# Mutating a minibinder against a Panacea domain-containing protein from Bacillaceae

Target sequence: MDVRRIALYFLWKSQLGGNYYITHLKLQKLVYYAQAWSLALRGRRLFRNELEAWLHGPVSRDLYREYRDYGSNIIEPVLELNFRFDRDDIEILEGVWELYGSYDGKYLETLTHKEDPWIIAWKKGMNSYIDVNDMKNYYGEKMLQGAN

Starting binder sequence: MRRLSPREREFQRLERKVKRRIQRLRENDEVSEEFREFLRAFEKFFLVILRLYLRGSLPSEAFRRFARLVDADDEDFERFLEEYYERYREVREE

Here is the predicted structure of the unmutated complex.
């Protein structure tokens, strides 16, 4: 799937208002976590686009091009989706929204800075690709190893 | 009334256990409102995992790890959630 469809899902959820508003920074982190949890829980990508380690956390370059003109402004909510997600994709997206949707972009940025997938890629150089195996292993192990 | 499949029985068992264990933690008067909000969000995320299992979309290895977590004793289950929450607490908004 294309990452821009995932972004539209979250912008559609942002109609809830309040703490659910979305800036470009927040949008990038939400799509990152959607991919991360799809890899951790299902072992497969939610979207085909690559993610890169930028100074302010994980970024899809394709999504950056789409939304960069907003700067730090709130992106207006999407009122309708002109397409449907399959049930498994929607489950992942709903879960990500529940865990992260009420946090602002700065909070989520700081969270990603503490997690191995971004750290590993950042150490290789800015704008390096974030390895999907690092995402799968980190979030899968942190979530699903718990009660050893 | 039809019989539940083995998958449906396991779903119901784990669903009840997740809800019960999370509710116990949320009822503790000594925990912060922030931790209660985290627990509410995490409960819903556990239910996503269970629905993926029910639909046959969760790989067997991932499900076994999840079930092991949910079936852990109270101390290990609480420790897992507290350790995971600690990450969020360190990033707390002002």
């Amino acid at each position: 799937m294309d990452v821009r469809r995932i972004a539209l899902y979250f912008l559609w959820k942002s109609q809830l208002g309040g703490n659910y508003y979305i800036t470009h920074l927040k949008l990038q982190k939400l799509v990152y976590y959607a991919q991360a949890w799809s890899l951790a829980l299902r072992g497969r990508r939610l979207f085909r686009n690559e993610l890169e380690a930028w100074l302010h956390g994980p970024v899809s370059r394709d999504l950056y091009r789409e939304y960069r003109d907003y700067g730090s402004n709130i992106i207006e909510p999407v009122l309708e989706l002109n397409f449907r997600f399959d049930r498994d994709d929607i489950e992942i997206l709903e879960g990500v929204w529940e865990l992260y949707g009420s946090y602002d972009g700065k909070y989520l940025e700081t969270l990603t800075h503490k997690e191995d997938p971004w750290i590993i890629a950042w150490k290789k150089g800015m704008n390096s690709y974030i390895d999907v195996n690092d995402m799968k292993n980190y979030y899968g192990e942190k979530m699903l190893q718990g009660a050893n | 009334m039809r019989r539940l499949s083995p998958r449906e029985r396991e779903f119901q068992r784990l669903e009840r256990k997740v809800k019960r264990r999370i509710q116990r933690l949320r009822e503790n008067d000594e925990v912060s409102e922030e931790f209660r909000e985290f627990l509410r969000a995490f409960e819903k995320f556990f239910l996503v995992i269970l629905r993926l299992y029910l639909r046959g979309s969760l790989p067997s290895e991932a499900f076994r790890r999840f079930a092991r977590l949910v079936d852990a004793d109270d101390e290990d289950f609480e420790r897992f959630l507290e350790e995971y929450y600690e990450r969020y607490r360190e990033v707390r908004e002002e």

All structures and binding outcomes here were computed, not measured.

## 1. E86Q

In the presence of the binder mutation E86Q, predicted binding appeared unaffected. Neither glutamate nor glutamine at this helix 4 position made a steady contact with the target. Elsewhere, binder E94 gained a salt bridge to target K114, without evident benefit. The starting design remained the incumbent.

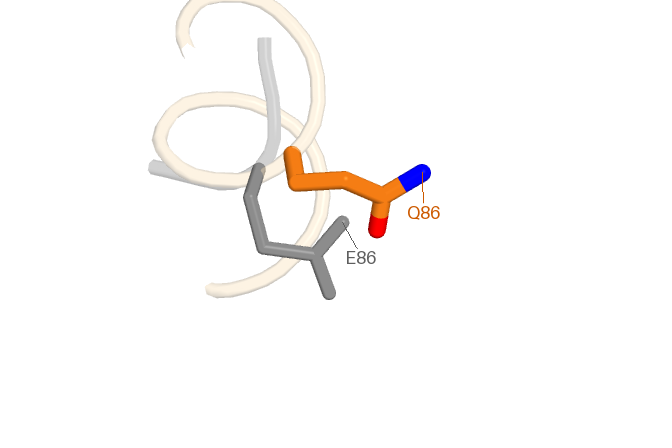
E86Q, with no target residue near enough to draw; close-ups show the old side chain in gray, the new one in orange and target residues in blue. Dashes in these pictures mark polar contacts in a single prediction; the description keeps to bonds found in a majority of the models.

## 2. R55N and Y84D

For the R55N/Y84D design, predicted binding deteriorated. In helix 2, R55 had formed a salt bridge with target D88 while lying against the like-charged target R87; asparagine hydrogen-bonded to both instead. In helix 4, Y84 had packed on target M143, whereas aspartate only grazed target K142. Losing either the salt bridge or the aromatic packing could have been responsible, and the pair was discarded.

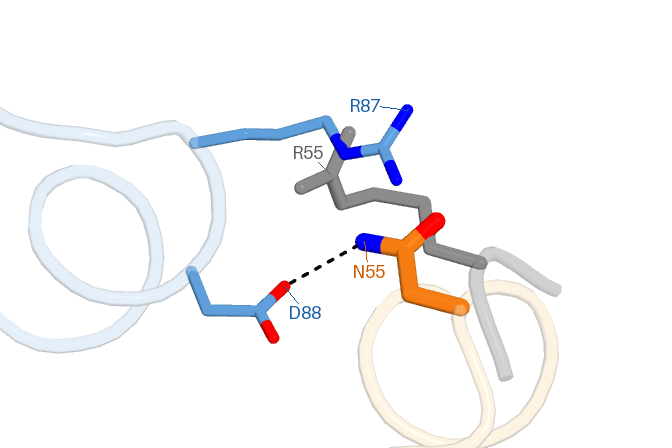
R55N beside target R87 and D88.

## 3. R87E and R92F

The R87E/R92F change hurt predicted binding. In helix 4, glutamate at binder position 87 turned a like-charge encounter with target K142 into a salt bridge. F92 packed on target Y103 and Y107, where arginine had only brushed Y107. These contacts looked favorable and did not explain the decline. The incumbent stayed.

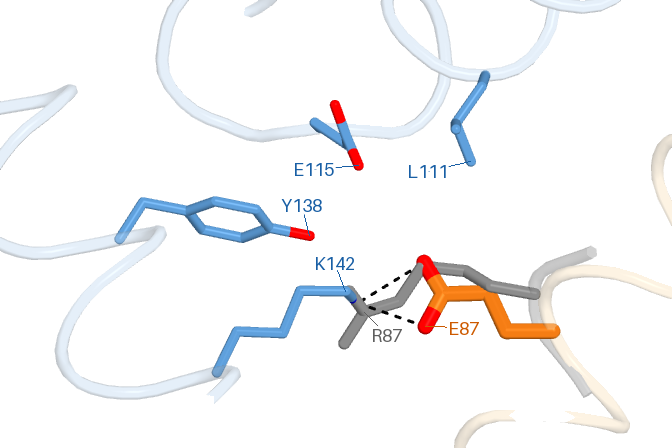
R87E with target L111, E115, Y138 and K142.

## 4. Y88P

With Y88P, modelled binding appeared unchanged. This helix 4 tyrosine had packed against target Y100, Y103, Y107 and L111, with a backbone hydrogen bond linking it to Y107. Proline kept only a slight touch on Y107. Since proline also tends to disrupt helices, the result suggested that this region contributed less than its contacts implied. The mutation was not kept.

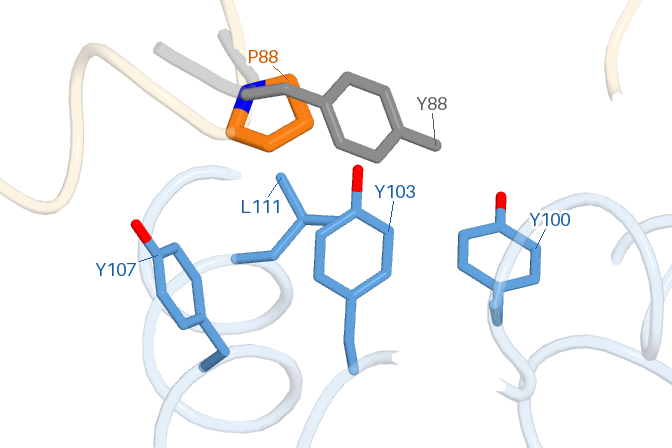
Y88P among target Y100, Y103, Y107 and L111.

## 5. F45L and L52H

For the F45L/L52H design, predicted binding deteriorated sharply, and no reliable complex emerged. Both positions lay in helix 2. F45 had occupied a hydrophobic patch formed by target W37, L41, G95, L99 and M143, while L52 had rested on target L41, R42 and D88. A smaller leucine might have underfilled the patch, or a polar histidine might have suited target L41 poorly. Both mutations were dropped.

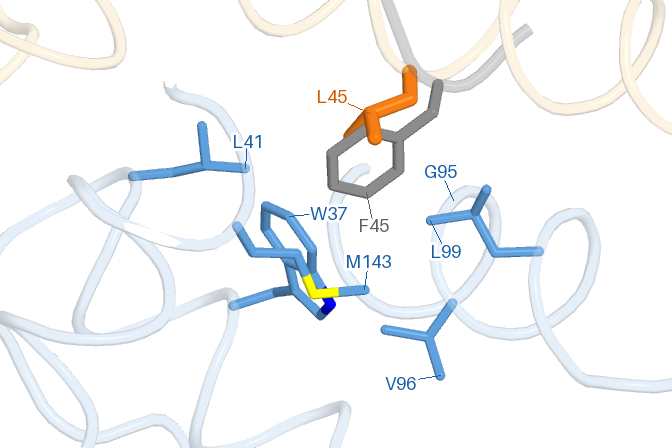
F45L with target W37, L41, G95, V96, L99 and M143.

## 6. E37K

The E37K change was neutral for predicted binding. Neither side chain at this helix 2 position held a contact with the target, which probably explained why reversing the charge mattered so little. The incumbent was retained.

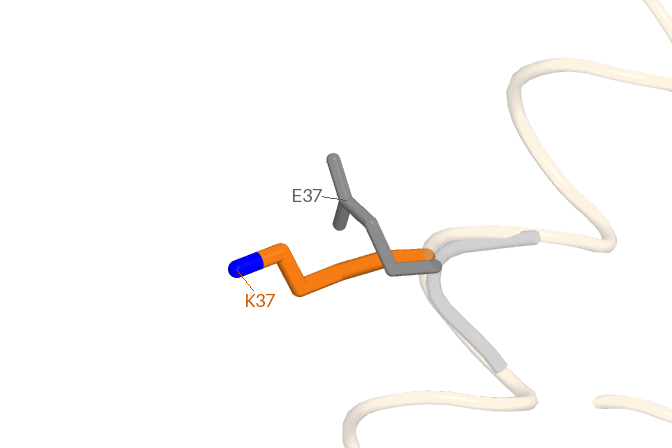
E37K, with no target residue within drawing range.

## 7. F80I and E93R

In the presence of F80I and E93R, both in helix 4, predicted binding appeared diminished. F80 had packed on target M143 and G146, whereas isoleucine met target A147 instead. Position 93 made no steady contact in either form. Loss of the ring against the methionine was the more obvious explanation, although an effect of the charge reversal could not be excluded. Neither mutation was kept.

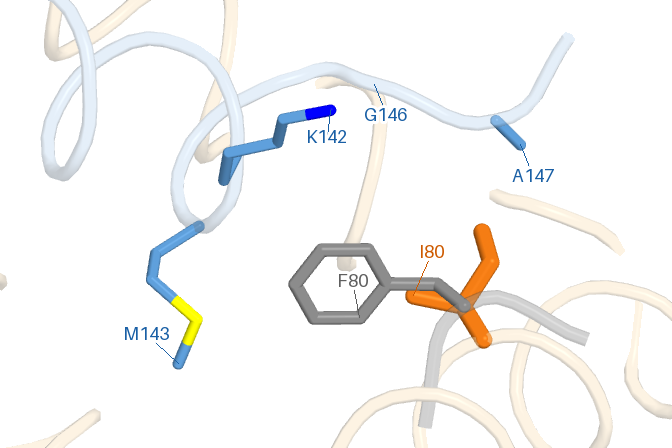
F80I near target K142, M143, G146 and A147.

## 8. R55K

For the R55K design, predicted binding deteriorated greatly, leaving no dependable pose. Lysine preserved the charge that had paired with target D88, so charge alone was evidently insufficient. Arginine's flat guanidinium group can donate hydrogen bonds in several directions and stack against another arginine, such as target R87. Asparagine, which had retained a pose in design 2, also has a flat hydrogen-bonding end, so geometry may have mattered. The incumbent kept R55.

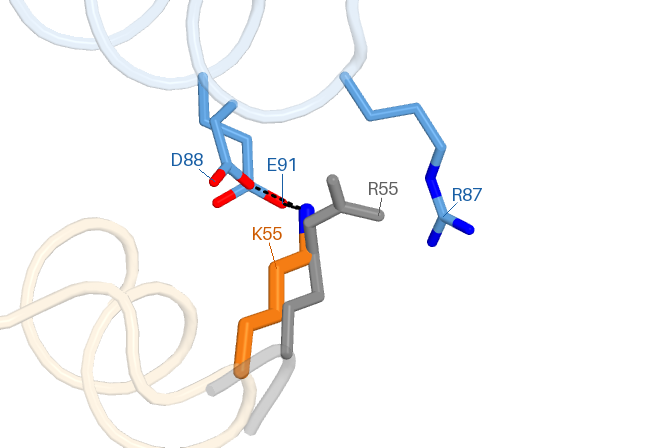
R55K with target R87, D88 and E91.

## 9. Y88A

The Y88A change was neutral for modelled binding. Like proline, alanine gave up the packing on the target's tyrosines and L111, and only skimmed Y107. Binder R92 now packed on target Y103, and binder E94 paired with target K114. These contacts might have compensated, but both substitutions suggested that the ring was dispensable. The incumbent stood.

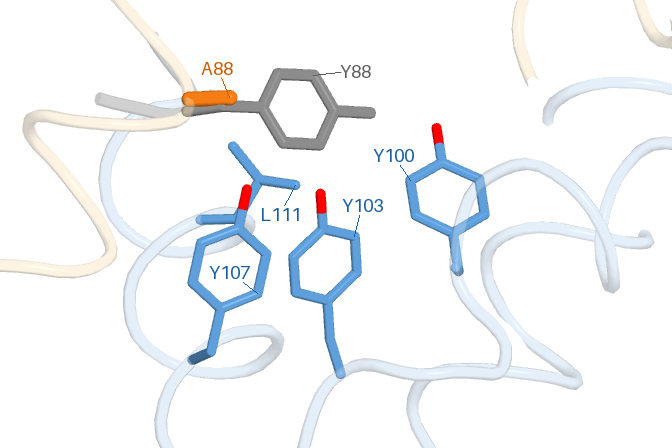
Y88A facing target Y100, Y103, Y107 and L111.

## 10. E93D

With E93D, predicted binding appeared unaffected. The shorter acid, like the original, had no steady target partner. Binder R87 gained packing on target K142, and binder Y88 a hydrogen bond to target Y100, but neither brought a clear advantage. The mutation was set aside.

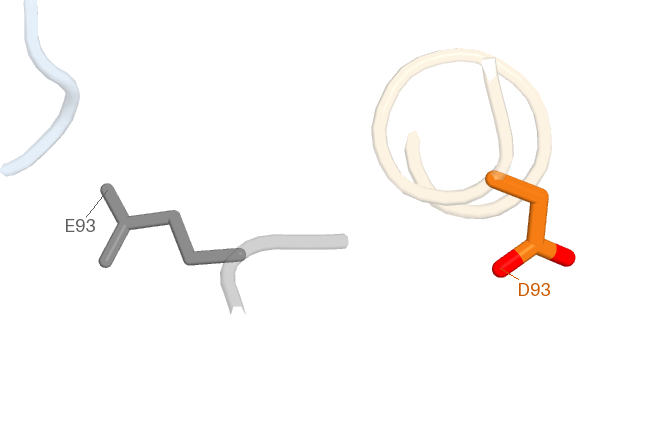
E93D, with the old binder laid onto the new pose and no target residue close enough to draw.

## 11. R55L and F80A

For the R55L/F80A design, predicted binding fell steeply, and the binder could not be placed with confidence. Leucine could offer target D88 neither a salt bridge nor a side-chain hydrogen bond, and alanine removed the ring that had covered target M143 and G146. Either loss might have sufficed, and the pair was rejected.

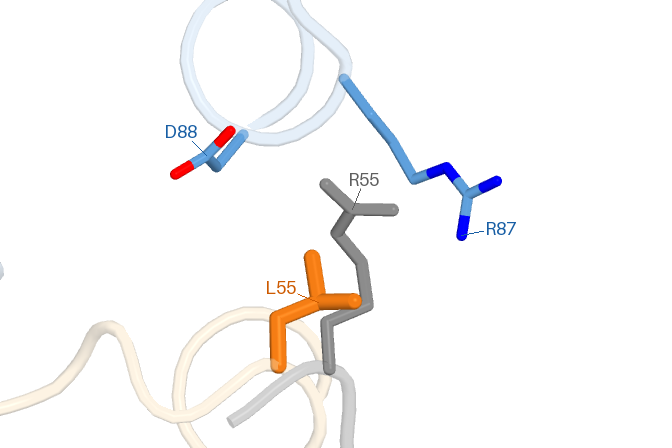
R55L next to target R87 and D88.

## 12. A62T and Y84R

The A62T/Y84R change helped predicted binding. In helix 3, A62 had lightly touched target L41 and L144; threonine did likewise and also reached target A40. R84 exchanged the tyrosine's packing on target M143 for a hydrogen bond to the backbone of target K142, a role suited to a long hydrogen-bond donor.

Elsewhere, binder R68 packed on target N148 and binder E94 paired with target K114, while binder F80 left target G146. Neither mutation could be credited alone. This design became the incumbent.

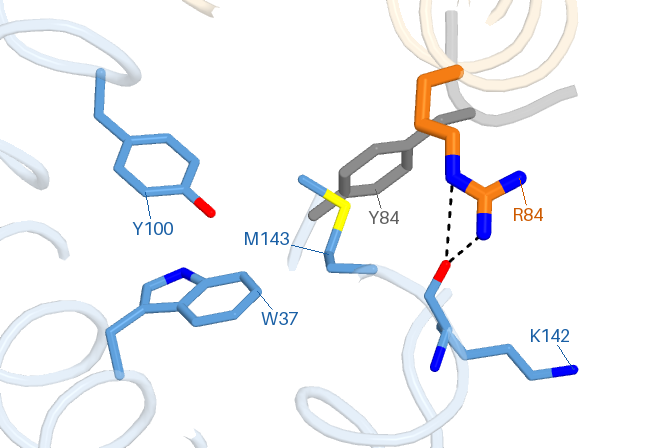
Y84R with target W37, Y100, K142 and M143.

## 13. F42V and R84Q

In the presence of F42V and R84Q, predicted binding appeared about the same. Valine in helix 2 lost the phenylalanine's packing on target L99, and glutamine lost the hydrogen bond to the target K142 backbone. Binder P59, R68 and F80 also shed contacts, while binder R92 gained one with target Y103. Neither F42 nor R84 therefore seemed essential, and R84's hydrogen bond looked less likely to explain the previous gain by itself. The incumbent was unchanged.

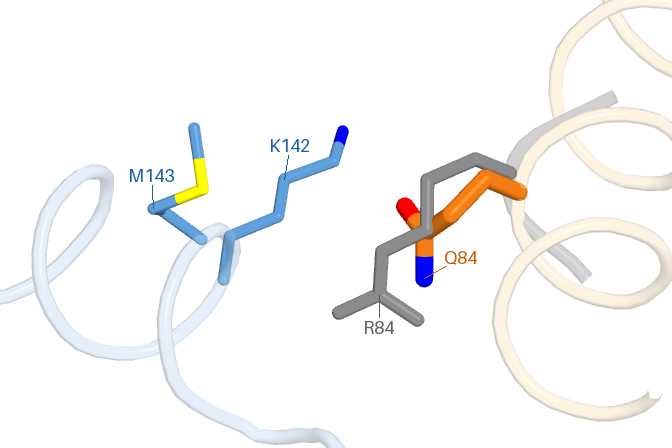
R84Q beside target K142 and M143.

## 14. A41D and R68S

For the A41D/R68S design, predicted binding deteriorated severely, with no credible pose. A41 in helix 2 had lain just against target E98 and L99, so aspartate would have put a negative charge beside an acid and a hydrophobic side chain. R68 in helix 3 had packed on target N148, although design 13 had tolerated losing that contact. The aspartate was thus the likelier cause, but was not tested alone. Both mutations were discarded.

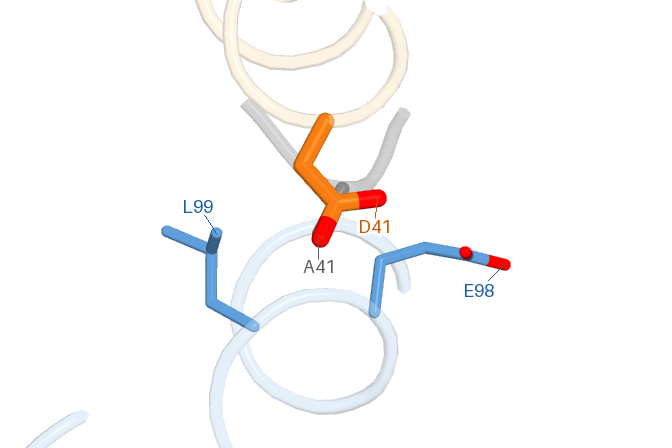
A41D near target E98 and L99.

## 15. P59E

The P59E change greatly helped predicted binding. In the loop between helices 2 and 3, proline had packed on target R42. Glutamate packed on target L41, R42 and G43, formed a salt bridge with target K136, and made a backbone-to-backbone hydrogen bond with target L41. Proline lacks a backbone NH, so the mutation plausibly supplied both a missing donor and a complementary charge.

Binder T62 now packed on target L41 and hydrogen-bonded to the target A40 backbone. Binder R84 also bonded to the target Q145 backbone, while binder R68 left target N148. This design became the incumbent, carrying A62T and Y84R with it.

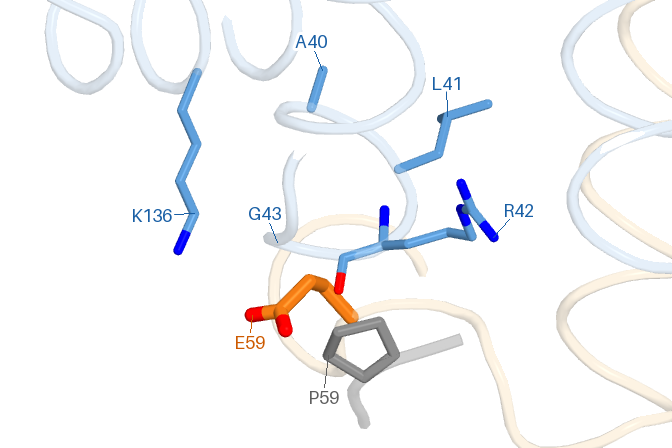
P59E with target A40, L41, R42, G43 and K136.

## 16. E37K and E86Q

With E37K and E86Q together, modelled binding appeared unaffected, as it had with each separately. Neither position engaged the target, and binder F80 lost its packing on target Q145 without apparent cost. The incumbent remained.

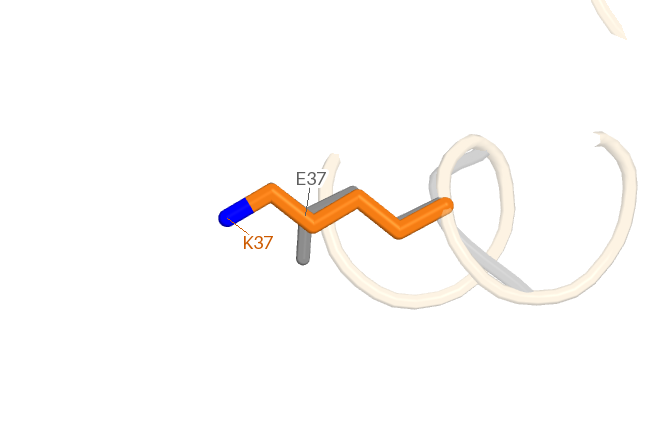
E37K, with no target residue close enough to show.

## 17. V31L and A41G

For the V31L/A41G design, predicted binding deteriorated. Loop position 31 had no steady target contact before or after, and G41 grazed target E98 and L99 much as alanine had. The contacts did not explain the loss. Glycine might have destabilized helix 2, or leucine might have disturbed the binder's own packing. Neither mutation was adopted.

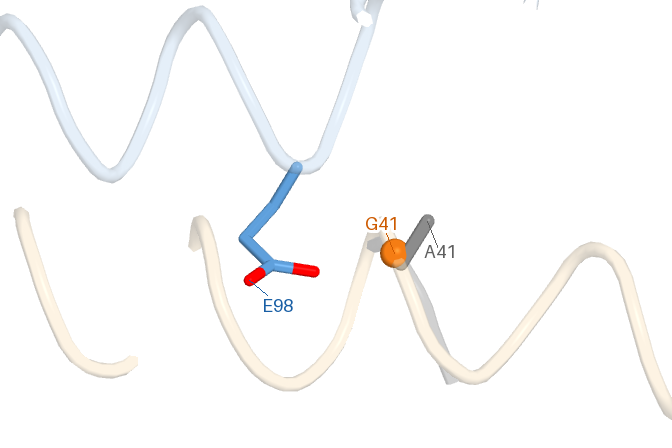
A41G beside target E98.

## 18. L58R and F66M

The L58R/F66M change badly hurt predicted binding, and no trustworthy complex was obtained. Loop residue L58 had packed on target L41, a hydrophobic partner poorly suited to arginine. F66 in helix 3 had only brushed target L144, but its ring might have supported the binder's fold. The two effects could not be separated, and the incumbent stayed.

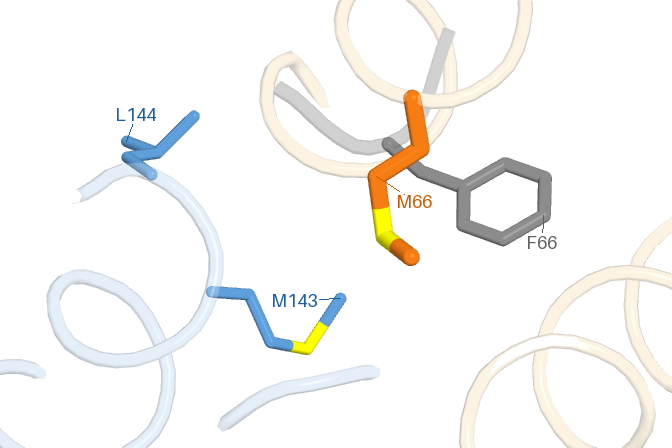
F66M near target M143 and L144.

## The final design and the target's preferences

The best design was design 15, which combined P59E, A62T and Y84R. Its modelled interface was confident, and its predicted binding was far better than that of the starting design.

Final binder sequence: MRRLSPREREFQRLERKVKRRIQRLRENDEVSEEFREFLRAFEKFFLVILRLYLRGSLESETFRRFARLVDADDEDFERFLEERYERYREVREE

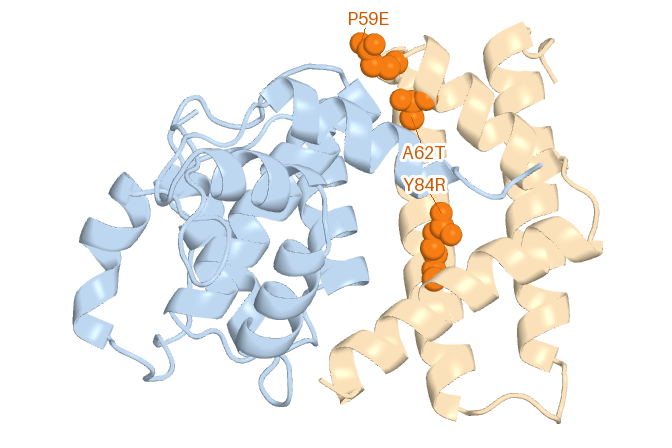
The final complex, with the target in pale blue, the binder in pale orange and side chains that differ from the start as orange spheres.

The predictions favored a hydrophobic center, with binder F45 on target W37, L99 and M143, binder I49, L52 and L58 on target L41, and binder F80 on target M143. Designs that shrank those rings or made L52 or L58 polar fared worse, although each carried another mutation.

Around this center, the clearest predicted preferences were arginine at binder position 55, facing target D88, and glutamate in place of proline at 59, reaching target K136 and the L41 backbone. Binder T62 and R84 were favored as a pair, and both ended up hydrogen-bonded to the target backbone. Salt bridges from binder K44 to target E98 and binder R51 to target E91 persisted but went untested.

Binder positions 37, 42, 86 and 88 tolerated the substitutions tried, as did position 93 when it stayed acidic. The predictions argued against replacing R55, even with lysine, and more tentatively against aspartate or glycine at binder position 41 and the R87E/R92F combination.